# Fitting a minibinder to adenine phosphoribosyltransferase

The site on adenine phosphoribosyltransferase posed a problem of mixed chemistry. Built largely from loops, it set aromatic and aliphatic side chains beside charged groups and exposed backbone, so a binder had to cover nonpolar surface without stranding polar atoms away from water. All structures and binding effects described here were computed, and none was measured.

Target sequence: MVIFLKDRILEELANVVRTVPNFPIEGIMFRDITPILSNHKLLSGLMDKIVADLEQLGWYPDIIVGPEARGFIFGPLLSTRLNKSFVPIRKPGKLPSKTVKIEYTLEYGSGSLEMHEDAILPGQKVLIIDDLLATGGTVSACIDLCKKLGGEVIGTVFIIELEGLGARDLLRNTPIYSLLKFPA

Starting minibinder, 66 residues: SLERLYKLYIKALEKHLEKLRSGDPEKVYIPDPFDDPEEGKYFNLEELEELYRKVRKKYEAEKASQ

Predicted complex (target, then binder):
């Protein structure tokens, strides 16, 4: 967790995140970002901060990819600021036209994700964005799916990271940017 | 920690198993606190018993690695 907040926008964002105890199960402290969404100045500032940080990191993607449901919030916001396309990843059966699919195993079971087979051209630099990094299962599947189409995943972006769940070990081969970090 | 999350999840699953074994309801909603806490899916008894066995095995493995 980032304890030292020298950046005023980071301090403001962290302060409005709502902590909901015992959600989704007893003993869990859920970090709710909807207060950020309802404050247009904070939402805009959040996206400006991410854009500035990506520039400082030297991350120059060709295309922005995000899974449903909440990657669809931040993905297009980032893509319009970077003047890049946005490509959705969805659960099976949701995308029209031809898709490619990846199946993955999660701690609680298995799942699958799809994207359009023509969404990424081989060699394109891909940036994946979502709201939350917990154990990393979903984003790991997204990385594999983009690679299946020949994309080069240069980084992943998250609004909130829950520390202590092993995500960084799972994703050790892909750079990770997290705006806010909380203990799980 | 991941071990703590497994422990909390096992407790939640045990409560749902008790309900399903009584025969009402036929399915229960089980959330995914590991990957996407705002999501989940419905499980019947057989599916939930299989999930519980898998999660318990992973919990014991995680506990042993500490």

The binder met the site with two helices, two strands and the central loop between those strands. Each candidate was made from the running best, initially the starting design.

## Proline 33 to valine, aspartate 35 to glutamine, lysine 58 to arginine

In the central loop, Pro33 rested on target Pro24, and Asp35 hydrogen-bonded to target Gly137 and Thr138. Lys58, in the second helix, engaged the target's Glu107 and Leu106 backbone.

Versus the running best, this candidate was predicted to bind far worse. No reliable pose emerged, so contacts could not explain the loss.

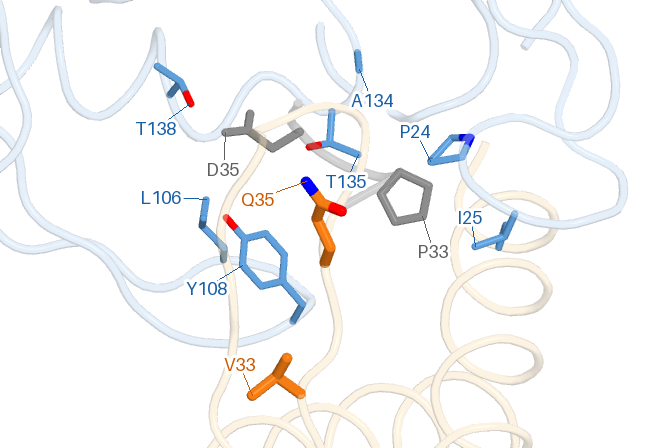
Aspartate 35 to glutamine and proline 33 to valine, overlaid on the earlier pose, with old side chains gray, new ones orange and target residues, including Pro24 and Thr138, blue. These views use one predicted model apiece and draw its polar contacts as dashes; the text counts only contacts that most of the models share.

## Leucine 51 to phenylalanine

Leu51, in the second helix, lay against target Tyr108. With phenylalanine there, the modelled binder was about as tight as the running best, and the mutation was not kept. The ring met the same tyrosine, suggesting that extra bulk added little.

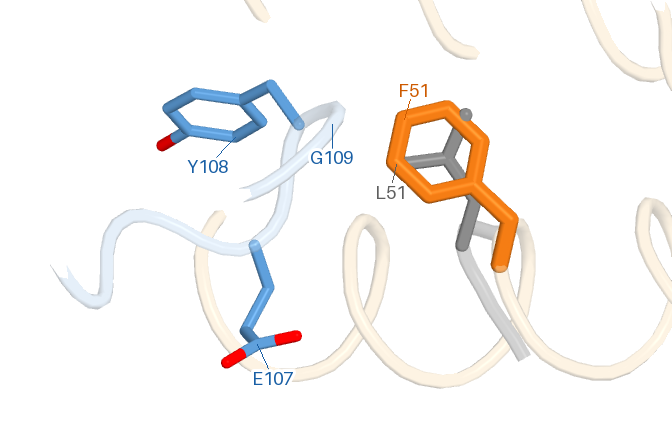
Leucine 51 to phenylalanine, beside target Tyr108.

## Leucines 2 and 8 to arginine, lysine 15 and glutamate 39 to methionine

Along the first helix, Leu2 shared a backbone hydrogen bond with target Gly164, Leu8 covered target Gly27 and Ile28, and Lys15 grazed target Glu26. Glu39, in the second strand, paired with target Lys91.

Predicted affinity fell sharply, and the binder could not be placed with confidence. Charge on a nonpolar contact and removal of a salt bridge were both plausible causes.

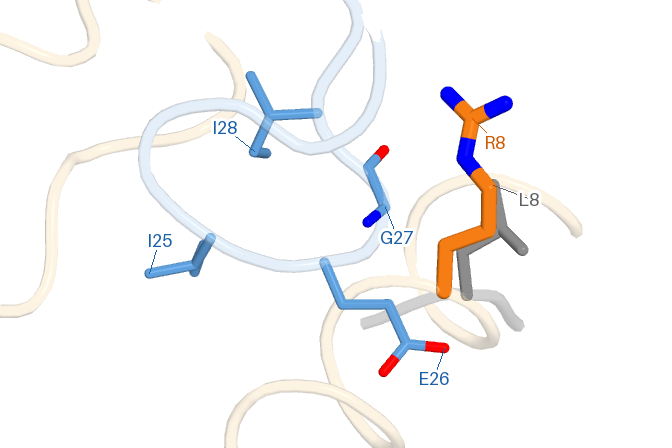
Leucine 8 to arginine, with target Gly27 and Ile28.

## Leucine 8 to serine, tyrosine 9 to phenylalanine, aspartate 35 to leucine, lysine 41 to tyrosine

Leu8 and Tyr9 lined the target loop spanning Ile25 to Ile28. Tyr9 and the second strand's Lys41 touched target Tyr108, while Asp35 bonded to target Gly137 and Thr138.

The calculation placed this candidate far below the running best. Phe9 preserved its contacts and Tyr41 moved to target Leu106 and Ser110, but Ser8 lost target Ile28 and Leu35 retained only target Leu106. Thinner helix packing or a poorly fitting loop may have contributed.

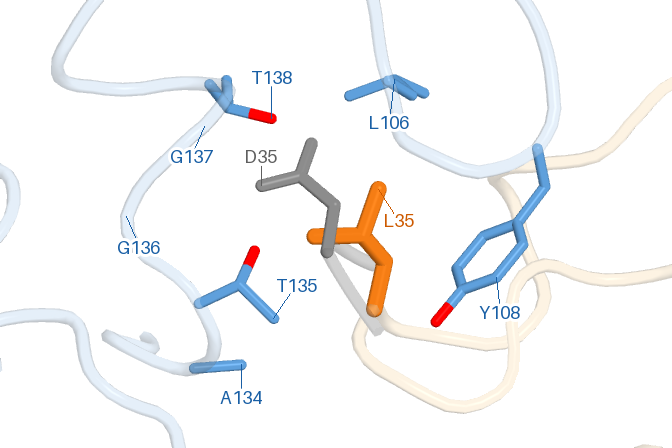
Aspartate 35 to leucine, with target Leu106, Gly137 and Thr138.

## Leucine 5 to alanine

Leu5, in the first helix, bridged target Ile28 and Leu165. With alanine, the binder ended up with weaker predicted binding. The methyl group only brushed target Leu165, and nearby binder Leu8 lost target Ile28. A larger hydrophobic side chain seemed necessary to span the two target loops.

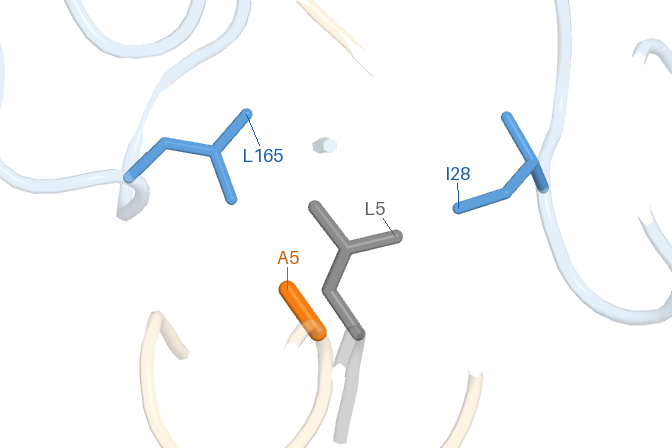
Leucine 5 to alanine, with target Ile28 and Leu165.

## Proline 37 to glycine

Pro37, in the central loop, nestled among target Pro24, Phe30 and Leu132. Compared with the running best, the glycine variant was expected to bind worse. Gly37 made only glancing contact with target Lys91 and Thr138, and binder Phe34 lost a hydrogen bond to target Thr135. Proline probably supplied both nonpolar surface and a restraint on loop shape.

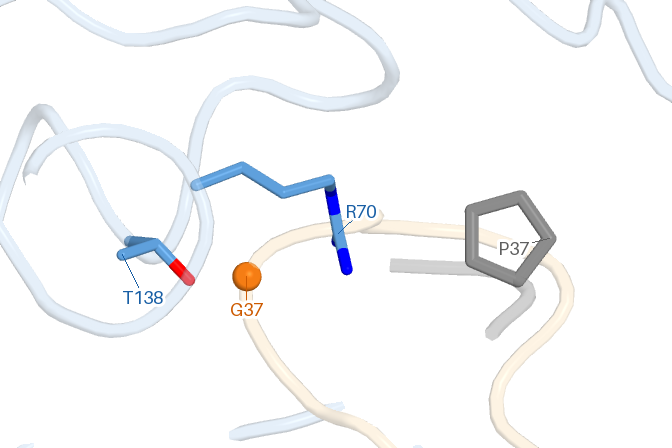
Proline 37 to glycine near target Arg70 and Thr138, with the old binder overlaid on the new pose.

## Leucine 8 to methionine, proline 33 to valine, aspartate 36 to glycine, lysine 58 to aspartate

Leu8 touched target Gly27 and Ile28, and Pro33 touched target Pro24. The loop's Asp36 and the helix's Lys58 formed salt bridges with target Arg70 and Glu107, respectively.

The resulting binder was computed to be much looser than the running best. Met8 kept leucine's partners, Val33 shifted to target Ile25 and Ile28, and Asp58 hydrogen-bonded to target Tyr108. Both salt bridges disappeared, a likely cost that could not be separated from the other changes.

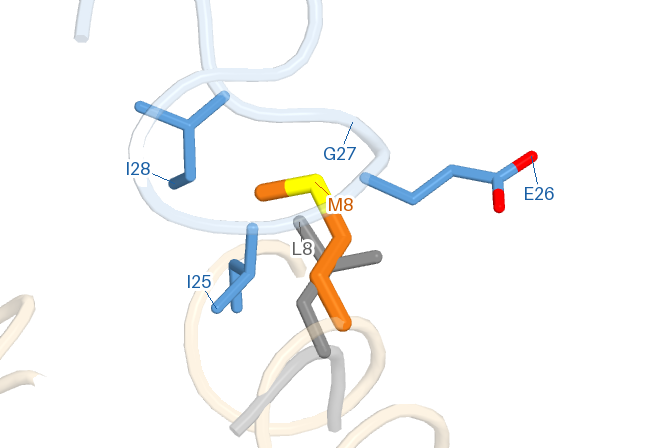
Leucine 8 to methionine, with target Gly27 and Ile28.

## Glutamate 38 to leucine

Glu38, in the central loop, lay on target Phe30 and formed a salt bridge with target Arg70, while sitting near the like charge of target Asp131.

Predicted affinity increased with leucine, and this candidate became the running best. Leu38 packed against target Phe23, Phe30 and Arg70. Added aromatic contact and relief from repulsion apparently outweighed the salt bridge. Leucine is also easier than a carboxylate to strip of water.

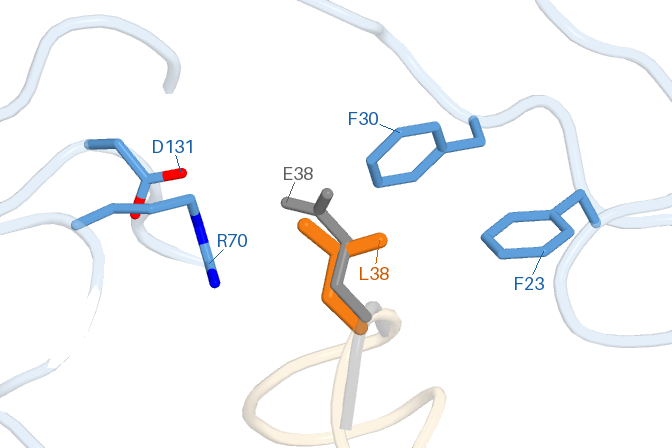
Glutamate 38 to leucine, among target Phe23, Phe30, Arg70 and Asp131.

## Phenylalanine 34 to glutamine, aspartate 35 to asparagine, leucine 38 to aspartate, valine 55 to methionine

In the loop, Phe34 lay against target Glu107 and Thr135, Asp35 against target Leu106, Gly137 and Thr138, and Leu38 against target Arg70 and the two phenylalanines. Val55, in the second helix, skimmed target Glu107.

The prediction put this combination far below the running best. Gln34 and Asn35 formed hydrogen bonds and Met55 reached target Glu107, but Asp38 kept only target Arg70, as a salt bridge. Uncovering the aromatic patch probably contributed.

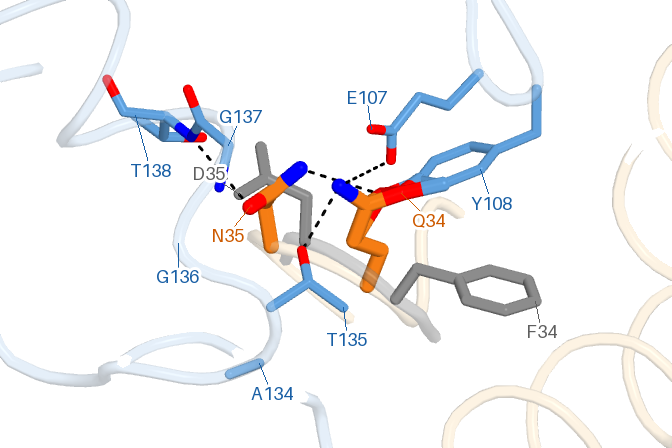
Aspartate 35 to asparagine and phenylalanine 34 to glutamine, with target Glu107, Thr135 and Thr138.

## Aspartate 36 to glutamine

Asp36 provided the binder's remaining salt bridge to target Arg70. With glutamine, the design ended up binding worse in the model. Gln36 hydrogen-bonded to target Thr138 instead, and binder Phe34 lost its backbone bonds to target Thr135. The short, charged side chain likely helped to position the loop as well as to complement the arginine.

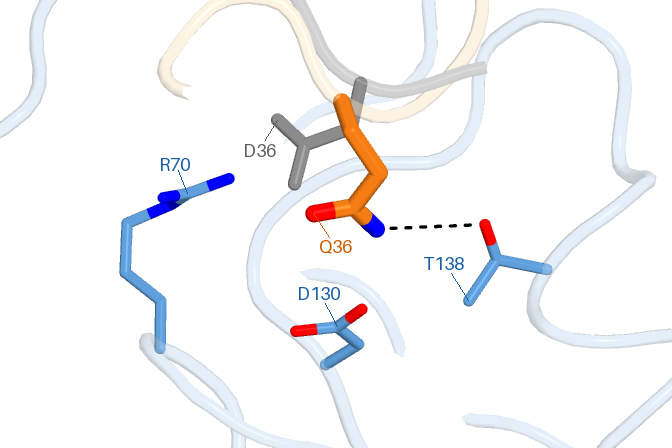
Aspartate 36 to glutamine, with target Arg70 and Thr138.

## Tyrosine 9 to phenylalanine, histidine 16 and aspartate 32 to asparagine, aspartate 35 to threonine

Tyr9 touched target Ile25 and, with the loop's Asp32, target Tyr108. His16, in the first helix, had no lasting partner, and Asp35 hydrogen-bonded to target Gly137 and Thr138.

Versus the running best, this candidate was predicted to bind better, and all four mutations were carried forward. Phe9 and Asn32 kept their packing, Asn16 stayed free, and Thr35 simply rested on target Gly137. The backbones of binder Ile30 and Lys41 gained hydrogen bonds to target Tyr108, perhaps offsetting those lost with Asp35. No single mutation could be credited.

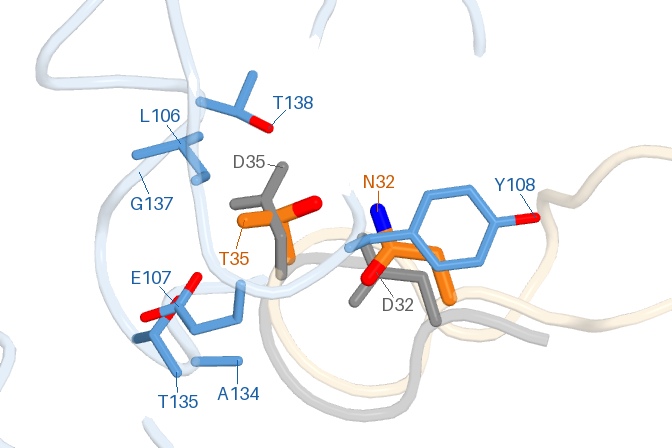
Aspartate 35 to threonine and aspartate 32 to asparagine, with target Tyr108, Gly137 and Thr138.

## Arginine 4 to isoleucine, tyrosine 6 to phenylalanine, leucine 8 to glutamine, phenylalanine 43 to leucine

In the first helix, Arg4 bonded to the backbone of target Gly27, Tyr6 lay on target Glu107, and Leu8 covered target Gly27 and Ile28. Phe43, in the second strand, met target Tyr108.

Together these mutations gave a much looser modelled binder. Phe6 kept its contact, but Ile4 and Leu43 disengaged and Gln8 lost target Ile28. Several small losses may have accumulated.

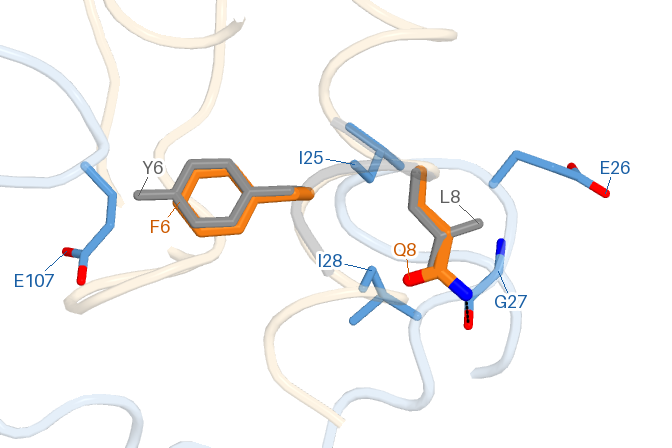
Leucine 8 to glutamine and tyrosine 6 to phenylalanine, with target Gly27, Ile28 and Glu107.

## Lysine 15 to arginine, phenylalanine 34 to asparagine, leucine 38 to methionine, leucine 51 to valine

Lys15 and Leu51 lightly touched target Glu26 and Tyr108, respectively. Phe34 held target Thr135 through packing and backbone bonds, and Leu38 covered the aromatic patch.

Computed affinity dropped steeply. Arg15 gained a salt bridge to target Glu26, but Asn34 lost the backbone bonds, and neither Met38 nor Val51 held a stable contact. The new ion pair apparently could not compensate for a loosened central loop.

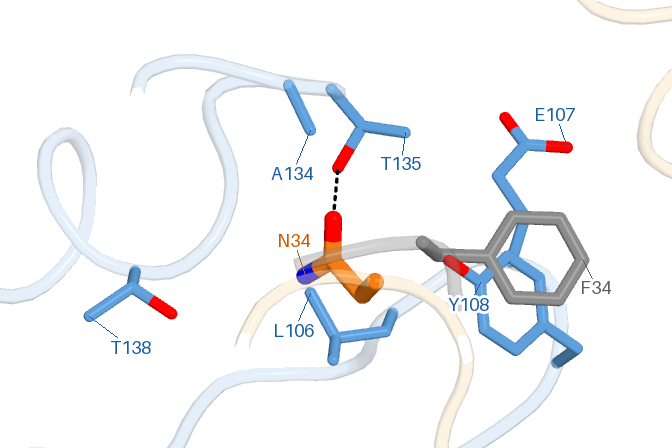
Phenylalanine 34 to asparagine, with target Glu107 and Thr135.

## Serine 1 to threonine, lysine 15 to arginine, proline 37 to valine, leucine 51 to phenylalanine

The terminal Ser1 brushed target Gly164 and Leu165, Lys15 target Glu26, and Leu51 target Tyr108. Pro37 sat among target Pro24, Phe30 and Leu132.

The calculation ranked this candidate below the running best. Thr1 changed little, Arg15 found no steady partner, and Phe51 met target Tyr108 as binder Phe43 left it. Val37 merely grazed target Arg70. Given the earlier glycine result, losing proline was the likeliest cause.

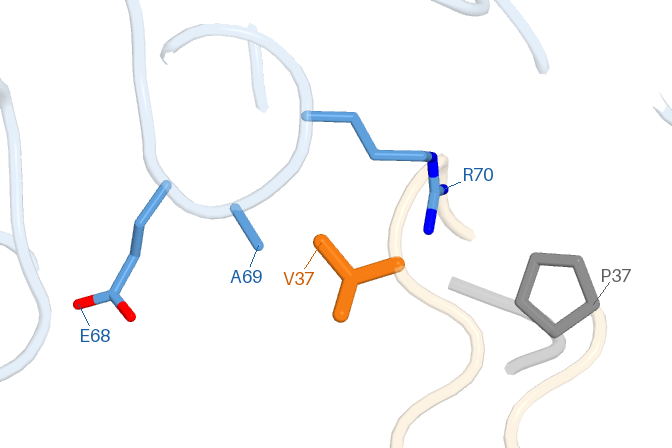
Proline 37 to valine near target Glu68, Ala69 and Arg70, with the old binder overlaid on the new pose.

## Leucine 8 to asparagine, leucine 51 to threonine, lysine 58 to valine

Leu8 lay on the target loop at Gly27, Leu51 skimmed target Tyr108, and Lys58 bonded to the backbone of target Leu106.

This binder ended up far weaker in the prediction. Asn8 hydrogen-bonded to target Gly27 and Thr51 packed against target Tyr108, but Val58 disengaged, and binder Arg4, Ile30 and Lys41 lost their hydrogen bonds to the target. The cost seemed to be spread across the interface.

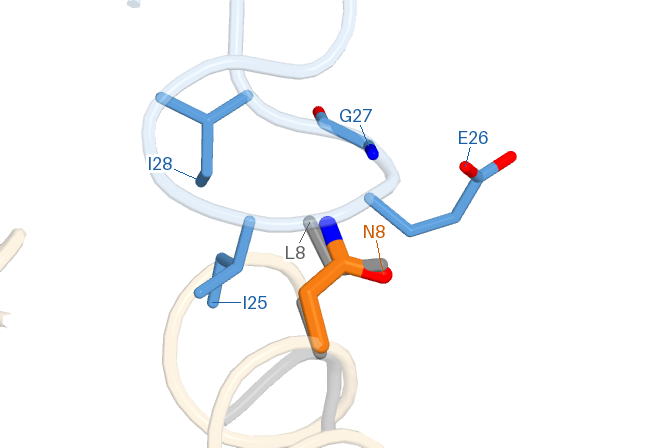
Leucine 8 to asparagine, with target Gly27 and Ile28.

## Glutamate 3 to leucine, tyrosine 6 to phenylalanine, lysine 54 to tyrosine

Glu3, in the first helix, and Lys54, in the second, had no persistent target contacts. Tyr6 rested on target Glu107.

This candidate was predicted to bind better than the running best and replaced it. Leu3 remained free and Phe6 kept its contact, while Tyr54 lay across target Thr105, Leu106 and Gly109 and hydrogen-bonded to the Leu106 backbone. Tyrosine's broad ring and polar tip plausibly suited this exposed stretch, although its contribution was not isolated.

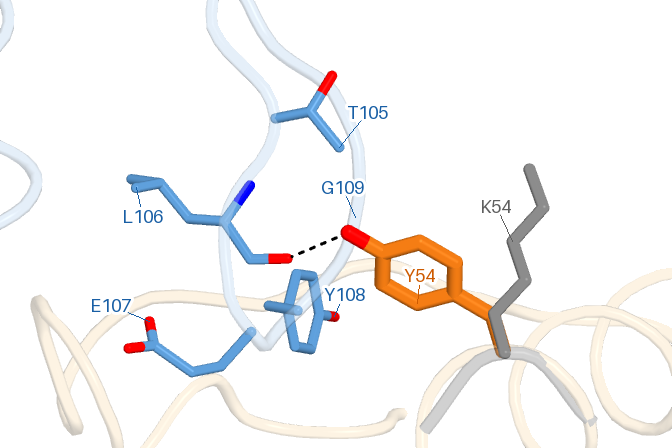
Lysine 54 to tyrosine, with target Thr105, Leu106 and Gly109.

## Arginine 4 to valine, aspartate 36 to serine, glutamate 39 to glutamine, tyrosine 54 to leucine

Arg4 and Tyr54 bonded to the target backbone at Gly27 and Leu106, while Asp36 and Glu39 paired with target Arg70 and Lys91.

Expected affinity decreased greatly. Val4 lost contact, Ser36 offered target Arg70 only a hydrogen bond, Gln39 scarcely reached target Lys91, and Leu54 retained just target Thr105 and Gly109. Removing salt bridges and hydrogen bonds together probably accounted for the decline.

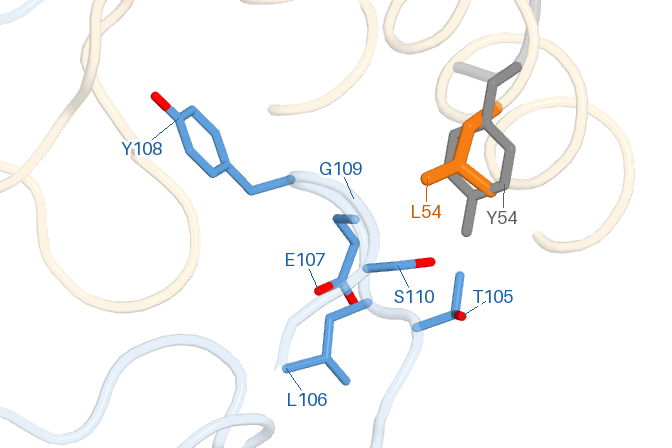
Tyrosine 54 to leucine, with target Thr105, Leu106 and Gly109.

## The final design and the site's preferences

The best design overall carried Leu3, Phe6, Phe9, Asn16, Asn32, Thr35, Leu38 and Tyr54. It was predicted to bind far better than the start, with a confidently modelled interface.

Final sequence: SLLRLFKLFIKALEKNLEKLRSGDPEKVYIPNPFTDPLEGKYFNLEELEELYRYVRKKYEAEKASQ

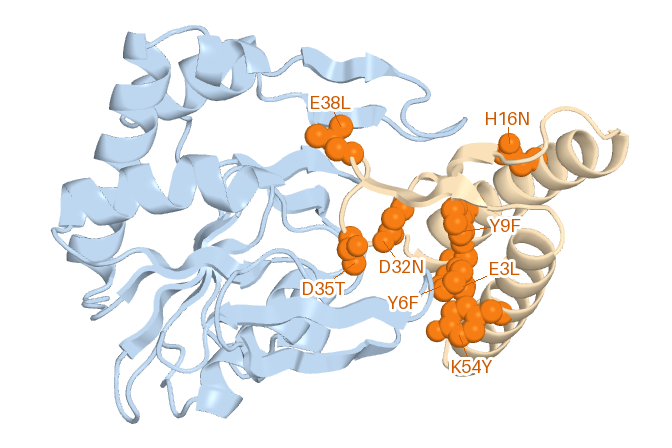
The final complex, with the target pale blue, the binder pale orange and side chains that differ from the start as orange spheres.

The predictions favored a central loop with proline at 37 and leucine at 38 against the nonpolar patch around target Phe30, and aspartate at 36 opposite target Arg70. In the first helix, they favored leucine at 5, spanning target Ile28 and Leu165. Single mutations supported each of these choices.

Less certainly, combined mutations pointed to binder Leu8 and Phe9 along the target's Ile25 to Ile28 loop, Phe34 on target Thr135, Glu39 opposite target Lys91, and Tyr54 beside target Leu106. Backbone hydrogen bonds to target Tyr108 accompanied a predicted gain, and binder position 35 accepted threonine without aspartate's hydrogen bonds.

The predictions argued against trimming binder Leu5, replacing Pro37, neutralizing Asp36, or placing an acid at 38, near target Asp131. Every candidate that replaced binder Leu8, Phe34 or Lys58 was also predicted to bind far worse, though always in company with other mutations.